User: My target is an Xcc1710-like domain-containing protein from Gammaproteobacteria, and my binder is a 92-residue minibinder.

Target: MNFSLADSADGFNIQAFEPGEIRINERIFTRNLILTPEKLLEDWPAEDVASLQDTHFEAILELAPDILLLGTGERQIFPSAACYANLMSRRIGIEIMDTAAACRTYNILAAEDRRVAAALLLR

Starting binder: SRDHMRLVTARFFDAVYDKLKENPDLKKIMDAFFFGPDGRAVGKKTNAEIIKGFYEALMRYGKPENRALVRKAFAEAGEEVLVAEQKRLAAQ

This is the structural model for those sequences.
């Protein structure tokens, strides 16, 4: 998996979100993605909540955050717990919410000591 | 813990946002708070400073006729978060 690294000392910040479109550090993305303050994976292959599998969270295991924010699109939709069971065994917390809420929560959490990752379904 | 309380604070903000997002005047202010230049600095403040800043932005820059909506949303969101925390602790 190829992560892009943040170029600024402030890291990756979410600057705007609408369904299907997110602006991060002055760039527009239209594909589902994963980010931390340090790293961005813009080709995350997850399509929707119903098709999520444990393999979609391999990048999260590699990042090893303290907490994952899963943005499930326009509504909060809980995936099968089986798809993220490996995160729980690694003591990675998971919070499931609609994607707009995940964007706001990411910006609130990103500057504290706790390591946050966001996995975002844009639609 | 401190990390948990930041998450609780984020949930409080989400609840306020959901209550006010259909008001275009207030939505514009909330989006500027979370996504504008000040949004980058939000995570460096204490929970109390963030809550105060959010409330003050809505009251200062919002239209005066919307102030009762802001007060009601803060009160209701606070109650909802408190109830949810009580349920979480009871389930432990």
């Amino acid at each position: 998996m190829n992560f892009s690294l943040a170029d600024s000392a402030d890291g990756f910040n979410i600057q705007a979100f609408e369904p299907g479109e997110i602006r991060i550090n002055e760039r527009i993305f239209t594909r589902n993605l994963i980010l931390t303050p340090e790293k961005l994976l813009e080709d995350w292959p997850a399509e929707d909540v119903a098709s999520l599998q444990d393999t979609h969270f391999e990048a999260i295991l590699e990042l090893a955050p303290d907490i994952l924010l899963l943005g499930t699109g326009e509504r909060q939709i809980f995936p099968s717990a089986a798809c993220y069971a490996n995160l729980m065994s690694r003591r990675i917390g998971i919070e499931i919410m609609d994607t707009a809420a995940a964007c706001r929560t990411y910006n609130i959490l990103a500057a504290e000591d706790r390591r946050v990752a966001a996995a975002l379904l844009l639609r | 813990s401190r990390d948990h309380m930041r998450l609780v604070t984020a949930r409080f903000f989400d609840a306020v946002y959901d209550k006010l997002k259909e008001n275009p005047d207030l939505k514009k202010i909330m989006d500027a708070f979370f996504f504008g230049p000040d949004g980058r600095a939000v995570g460096k403040k204490t929970n109390a400073e963030i809550i105060k800043g959010f409330y003050e932005a809505l009251m200062r820059y919002g239209k005066p006729e919307n102030r009762a909506l802001v007060r009601k949303a803060f009160a209701e969101a606070g109650e909802e978060v408190l109830v949810a925390e009580q349920k979480r602790l009871a389930a432990q």

Where does the binder sit?

Reply: The site centres on a target helix bearing R104, N107, I108 and E112, flanked by strand and loop residues. Three binder helices meet this partly hydrophobic, partly charged surface. All structures and binding outcomes here are computed predictions, not measurements. Each mutant is made from and compared with the parent, meaning the best design so far.

User: Does A10Q in the binder improve recognition of the target?

Reply: No, predicted recognition worsens. A10, in the binder's first helix, rests against target T105 and I108. Glutamine may be too long and polar for that spot, though the mutant has no reliable placement to confirm this.

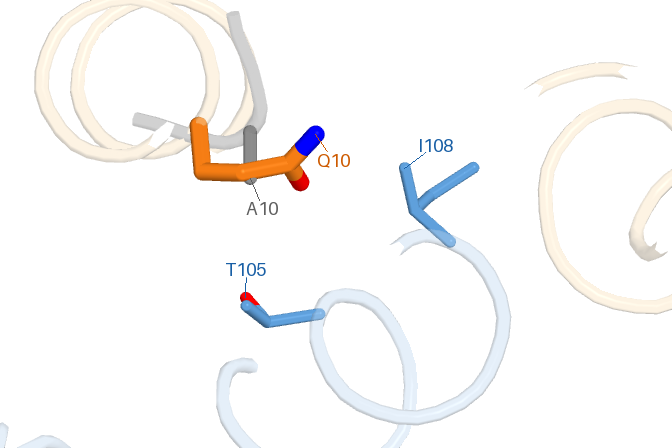
A10Q beside target T105 and I108, with the old side chain gray, the new one orange and target residues blue. Dashes in these pictures mark polar contacts in a single prediction; the discussion ignores those that don't recur across predictions.

User: Compared with the parent, does F35R bind better?

Reply: No, predicted binding declines sharply. F35, in the binder's second helix, lies against target I14, Q15, C103 and R104. The mutant cannot be placed confidently, but losing the ring and adding positive charge near R104 could both hurt.

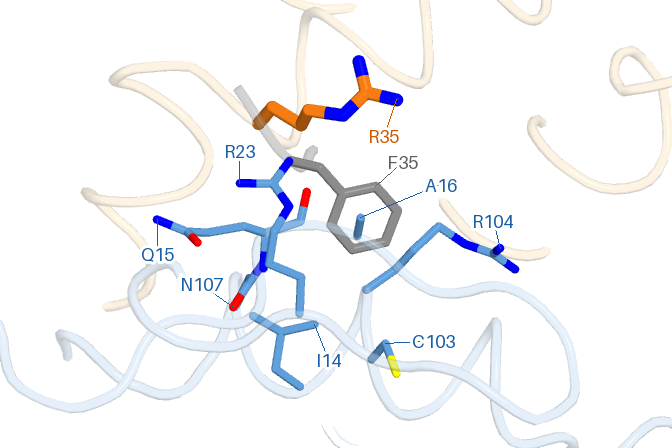
F35R laid onto the parent's pose, near target I14, Q15, C103 and R104.

User: Is F35D neutral for binding?

Reply: No, it is predicted to be very detrimental, and its docking is uncertain. Aspartate's charge could complement target R104, yet apparently cannot replace the ring's broad nonpolar contact.

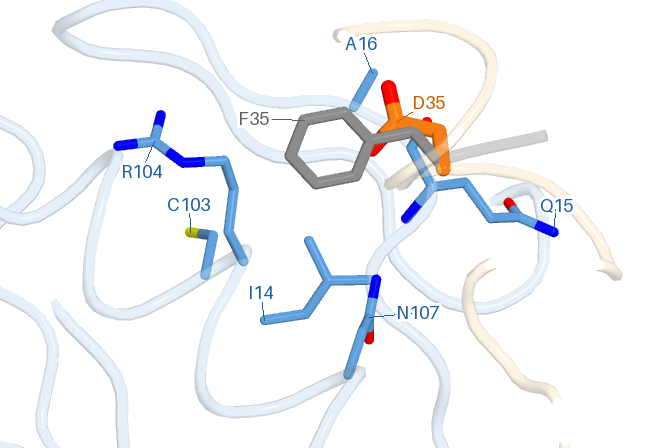
F35D laid onto the parent's pose, near target C103 and R104.

User: Is F35T worth synthesizing for tighter binding?

Reply: No, it is expected to bind far worse, with no trustworthy bound arrangement. Threonine is probably too short to span the target patch from I14 to R104.

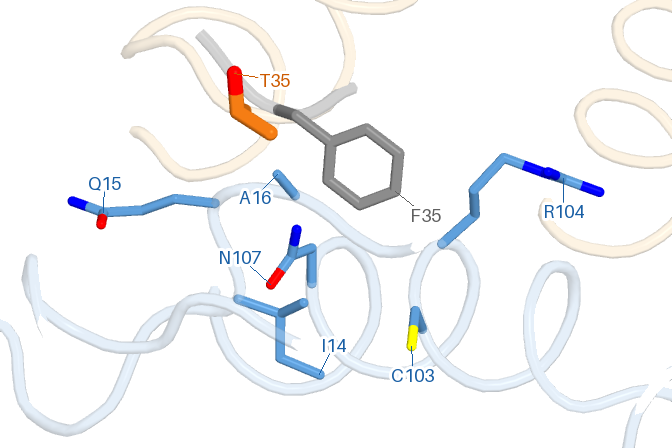
F35T with target I14, Q15, C103 and R104.

User: Does A10G improve recognition?

Reply: No, predicted recognition is much worse, and the placement is unreliable. Glycine removes the methyl group that meets target T105 and I108, and may loosen the binder helix. Taken with the glutamine result, this suggests a close fit for alanine.

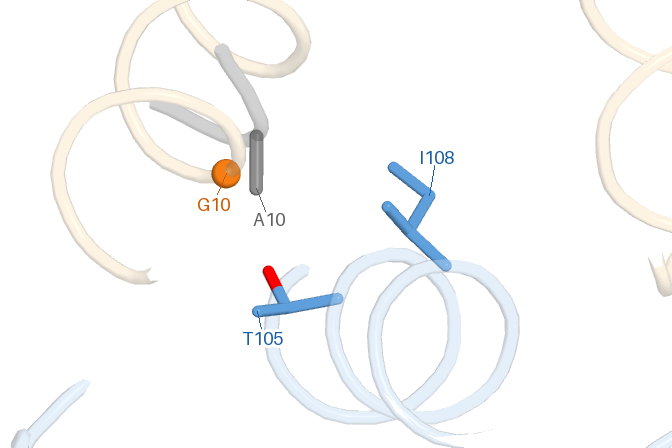
A10G beside target T105 and I108.

User: Does R11M bind better than the parent?

Reply: No, modelled binding declines. R11, in the binder's first helix, forms a salt bridge with target E95. Methionine is long but uncharged and keeps no lasting contact, so the lost charge pair is the likely cost.

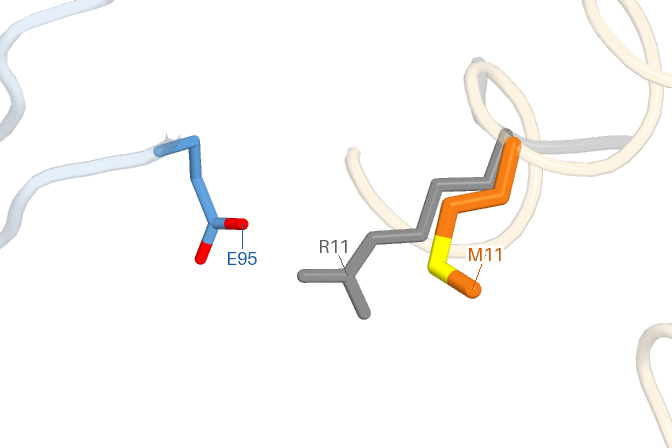
R11M beside target E95.

User: Is F35Q a neutral change?

Reply: No, it is strongly detrimental in the prediction, with no dependable pose. Glutamine reaches further than threonine, but its polar amide seems a poor partner for target I14 and C103.

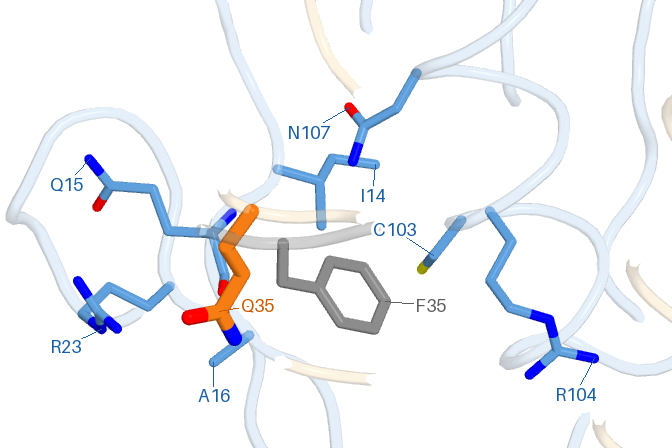
F35Q with target I14, Q15, C103 and R104.

User: Is G43M worth making for tighter binding?

Reply: Yes, likely so, as predicted binding improves greatly. G43, in the binder's third helix, only grazes target N107, I108, A111 and E112, whereas methionine settles against I108. Its flexible nonpolar chain plausibly fills a gap, and it may also steady the helix. This mutant becomes the parent.

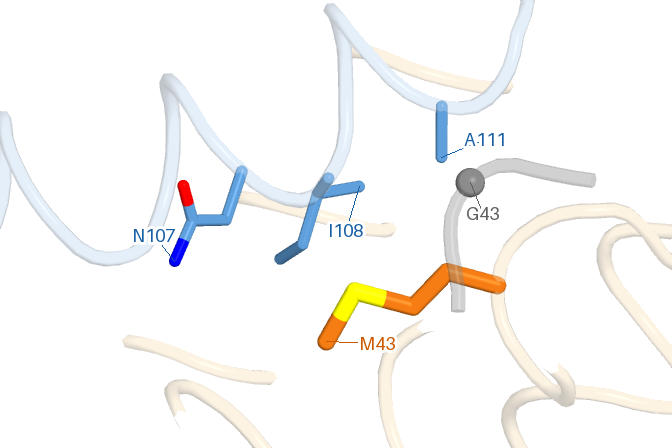
G43M with target N107, I108 and A111.

User: Does F35N improve recognition in this parent?

Reply: No, computed recognition falls steeply, and no convincing pose emerges. Even with binder M43 present, a small polar amide apparently cannot stand in for the ring against target I14 and C103.

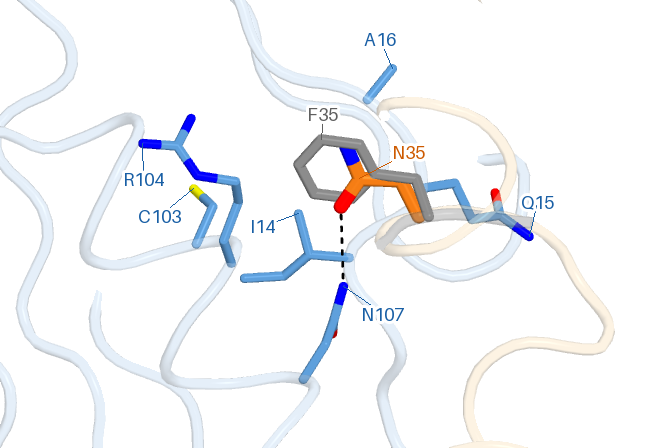
F35N with target I14, Q15, C103 and R104.

User: Compared with the parent, is binding improved by F34S?

Reply: No, predicted binding drops sharply. F34, in the binder's second helix, leans on target R104 and I108 and makes a backbone hydrogen bond to N107. Serine holds no consistent contact and the binder sits differently, suggesting that the ring helps anchor it.

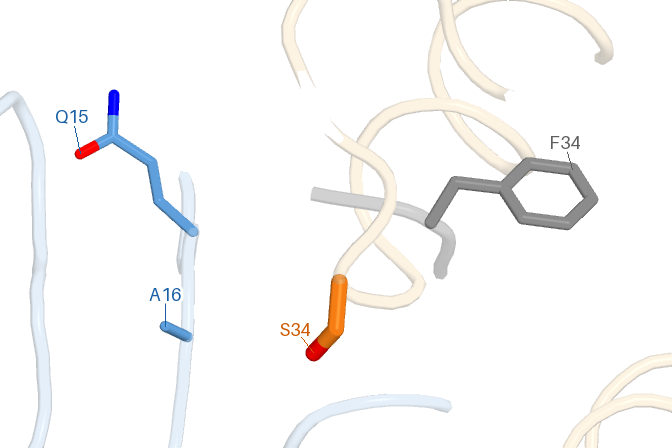
F34S near target Q15 and A16, with the old binder laid onto the new pose.

User: Is Y17D neutral as far as binding goes?

Reply: No, it is predicted to be highly detrimental. Y17, in the binder's first helix, lies against target R104. Aspartate loses that contact and the pose shifts. An aromatic face against the arginine seems more useful here than a short acidic group.

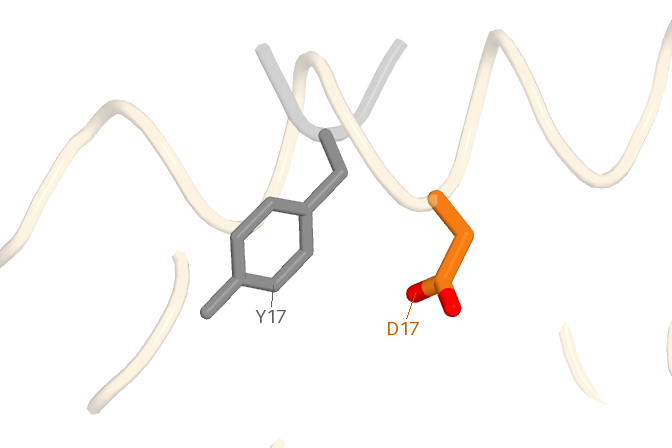
Y17D, with the old binder laid onto the new pose.

User: Is F13L worth synthesizing?

Reply: Yes, it is expected to bind better. Both side chains contact target I108 from the binder's first helix, so the contacts do not explain the gain. Leucine may simply fit more comfortably. The new parent carries F13L and G43M.

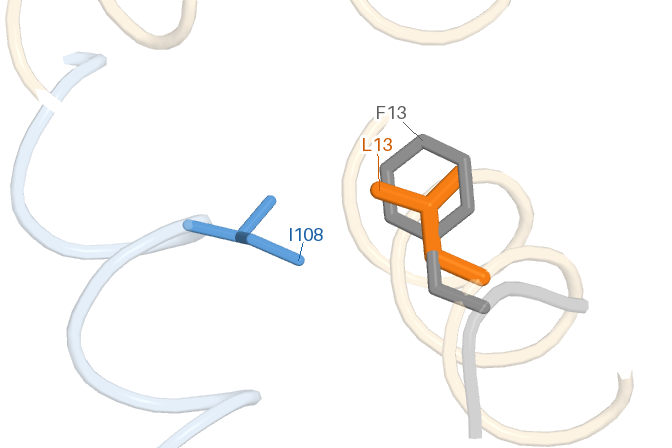
F13L beside target I108.

User: Does F34D confer better recognition?

Reply: No, predicted recognition is far worse, and the binding mode is uncertain. The ring covering target R104 and I108 gives way to a short charged group. As with serine, lost hydrophobic packing is the probable cause.

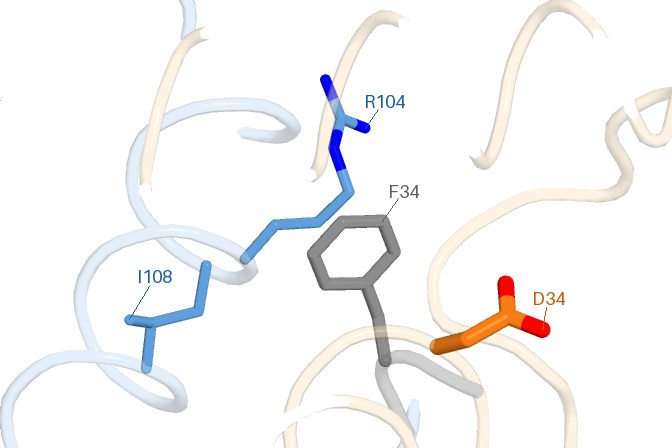
F34D with target R104 and I108.

User: Does M43Y bind better than the parent?

Reply: No, modelled binding declines greatly. Binder M43 now touches target N107 and I108, and so does tyrosine, which leaves the drop unexplained by contacts. A rigid, bulky ring may fit less well than a flexible chain.

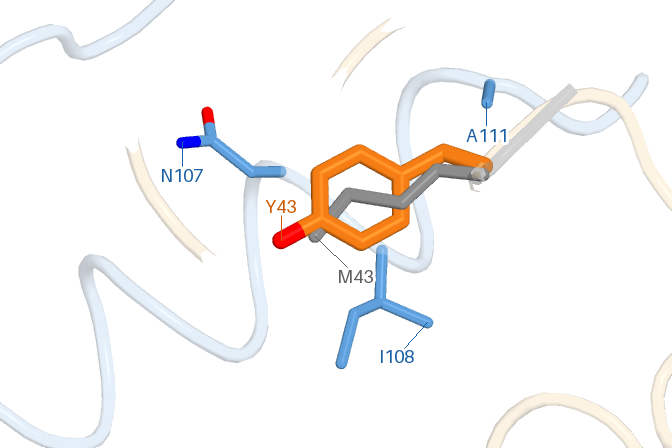
M43Y with target N107, I108 and A111.

User: Is R6E a neutral change?

Reply: No, it is predicted to be detrimental. R6, in the binder's first helix, lies along target I108, L109 and E112, hydrogen bonds to the I108 backbone and forms a salt bridge with E112. Glutamate touches only E112, where the two negative charges probably repel.

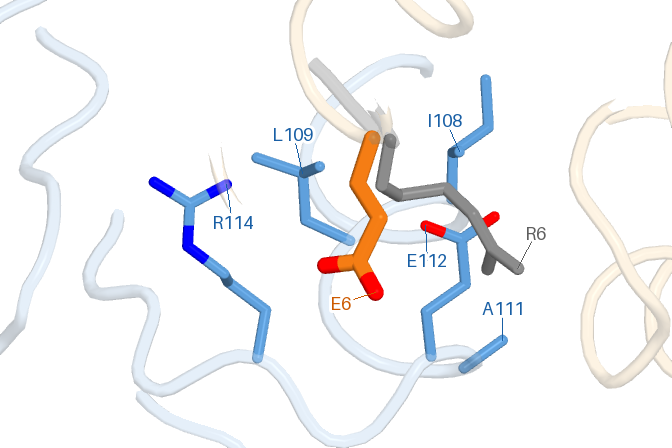
R6E with target I108, L109 and E112.

User: Is R6L worth making for tighter binding?

Reply: Probably not, as predicted binding looks unchanged. Leucine gives up arginine's polar bonds but contacts target I108, L109, E112 and R114. Binder R2 gains a salt bridge to target E112, a hydrogen bond to its backbone and contact with R114. Meanwhile, binder D3 and A10 lose their packing against target R114 and I108, respectively. These shifts may cancel, and the parent keeps R6.

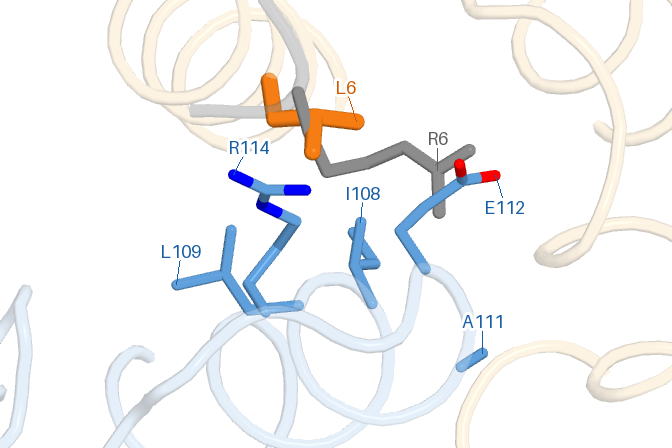
R6L with target I108, L109, E112 and R114.

User: Does D3E improve recognition?

Reply: No, predicted recognition is essentially unaffected. In the binder's first helix, glutamate loses aspartate's packing and salt bridge with target R114 while staying near the like-charged target D66. That bridge appears to add little overall, and D3 stays.

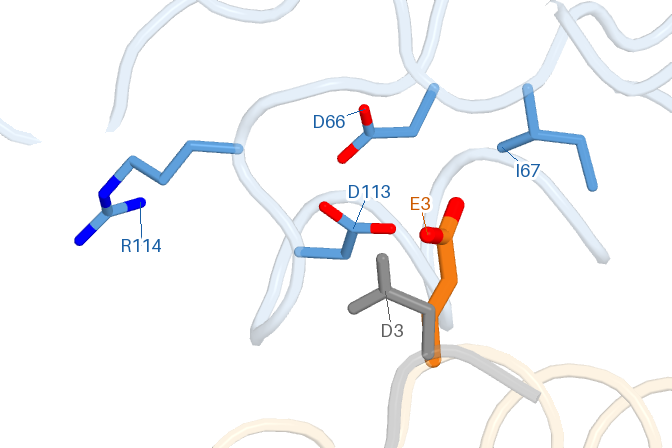
D3E with target D66 and R114.

User: Compared with the parent, does R2W bind better?

Reply: No, computed binding is on a par. R2, at the start of the binder's first helix, has no persistent contact in this parent. Tryptophan reaches target D66 and I67, but this peripheral contact seems to add little, so R2 stays.

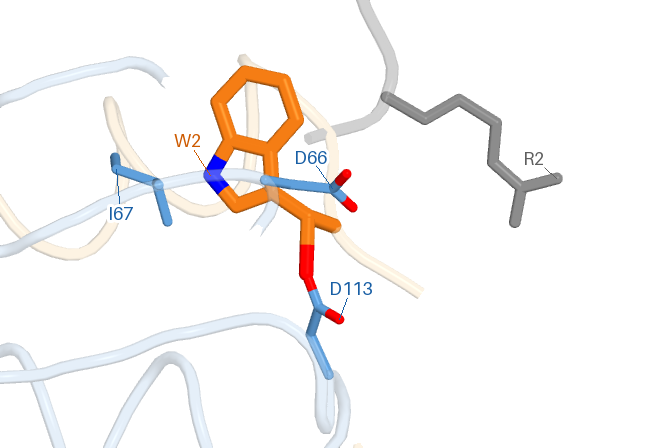
R2W near target D66 and I67, with the old binder laid onto the new pose.

User: Which design is best overall?

Reply: The one carrying F13L and G43M, which has a confidently modelled interface and is predicted to bind far better than the start.

Final binder: SRDHMRLVTARFLDAVYDKLKENPDLKKIMDAFFFGPDGRAVMKKTNAEIIKGFYEALMRYGKPENRALVRKAFAEAGEEVLVAEQKRLAAQ

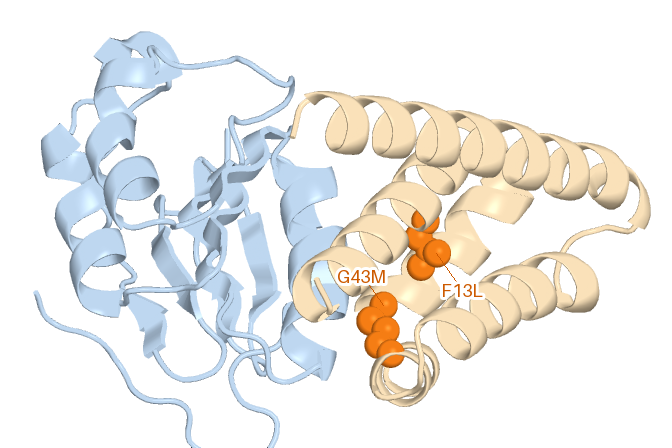
The final complex, with the target pale blue, the binder pale orange, and binder L13 and M43 as orange spheres.

User: What does this target want from a binder?

Reply: The predictions favor well-fitted nonpolar side chains around target I108: alanine at binder position 10, leucine at 13, phenylalanine at 34 and methionine at 43. They also favor aromatic rings at binder 35, against target I14, Q15, C103 and R104, and at binder 17, against R104.

Among charged positions, they favor binder R11 opposite target E95. Binder position 6 accepts arginine or leucine, while the changes at 2 and 3 make little difference.

They argue against polar or charged replacements for the rings at binder 17, 34 and 35, glycine or glutamine at 10, glycine or tyrosine at 43, and a negative charge at 6 facing target E112.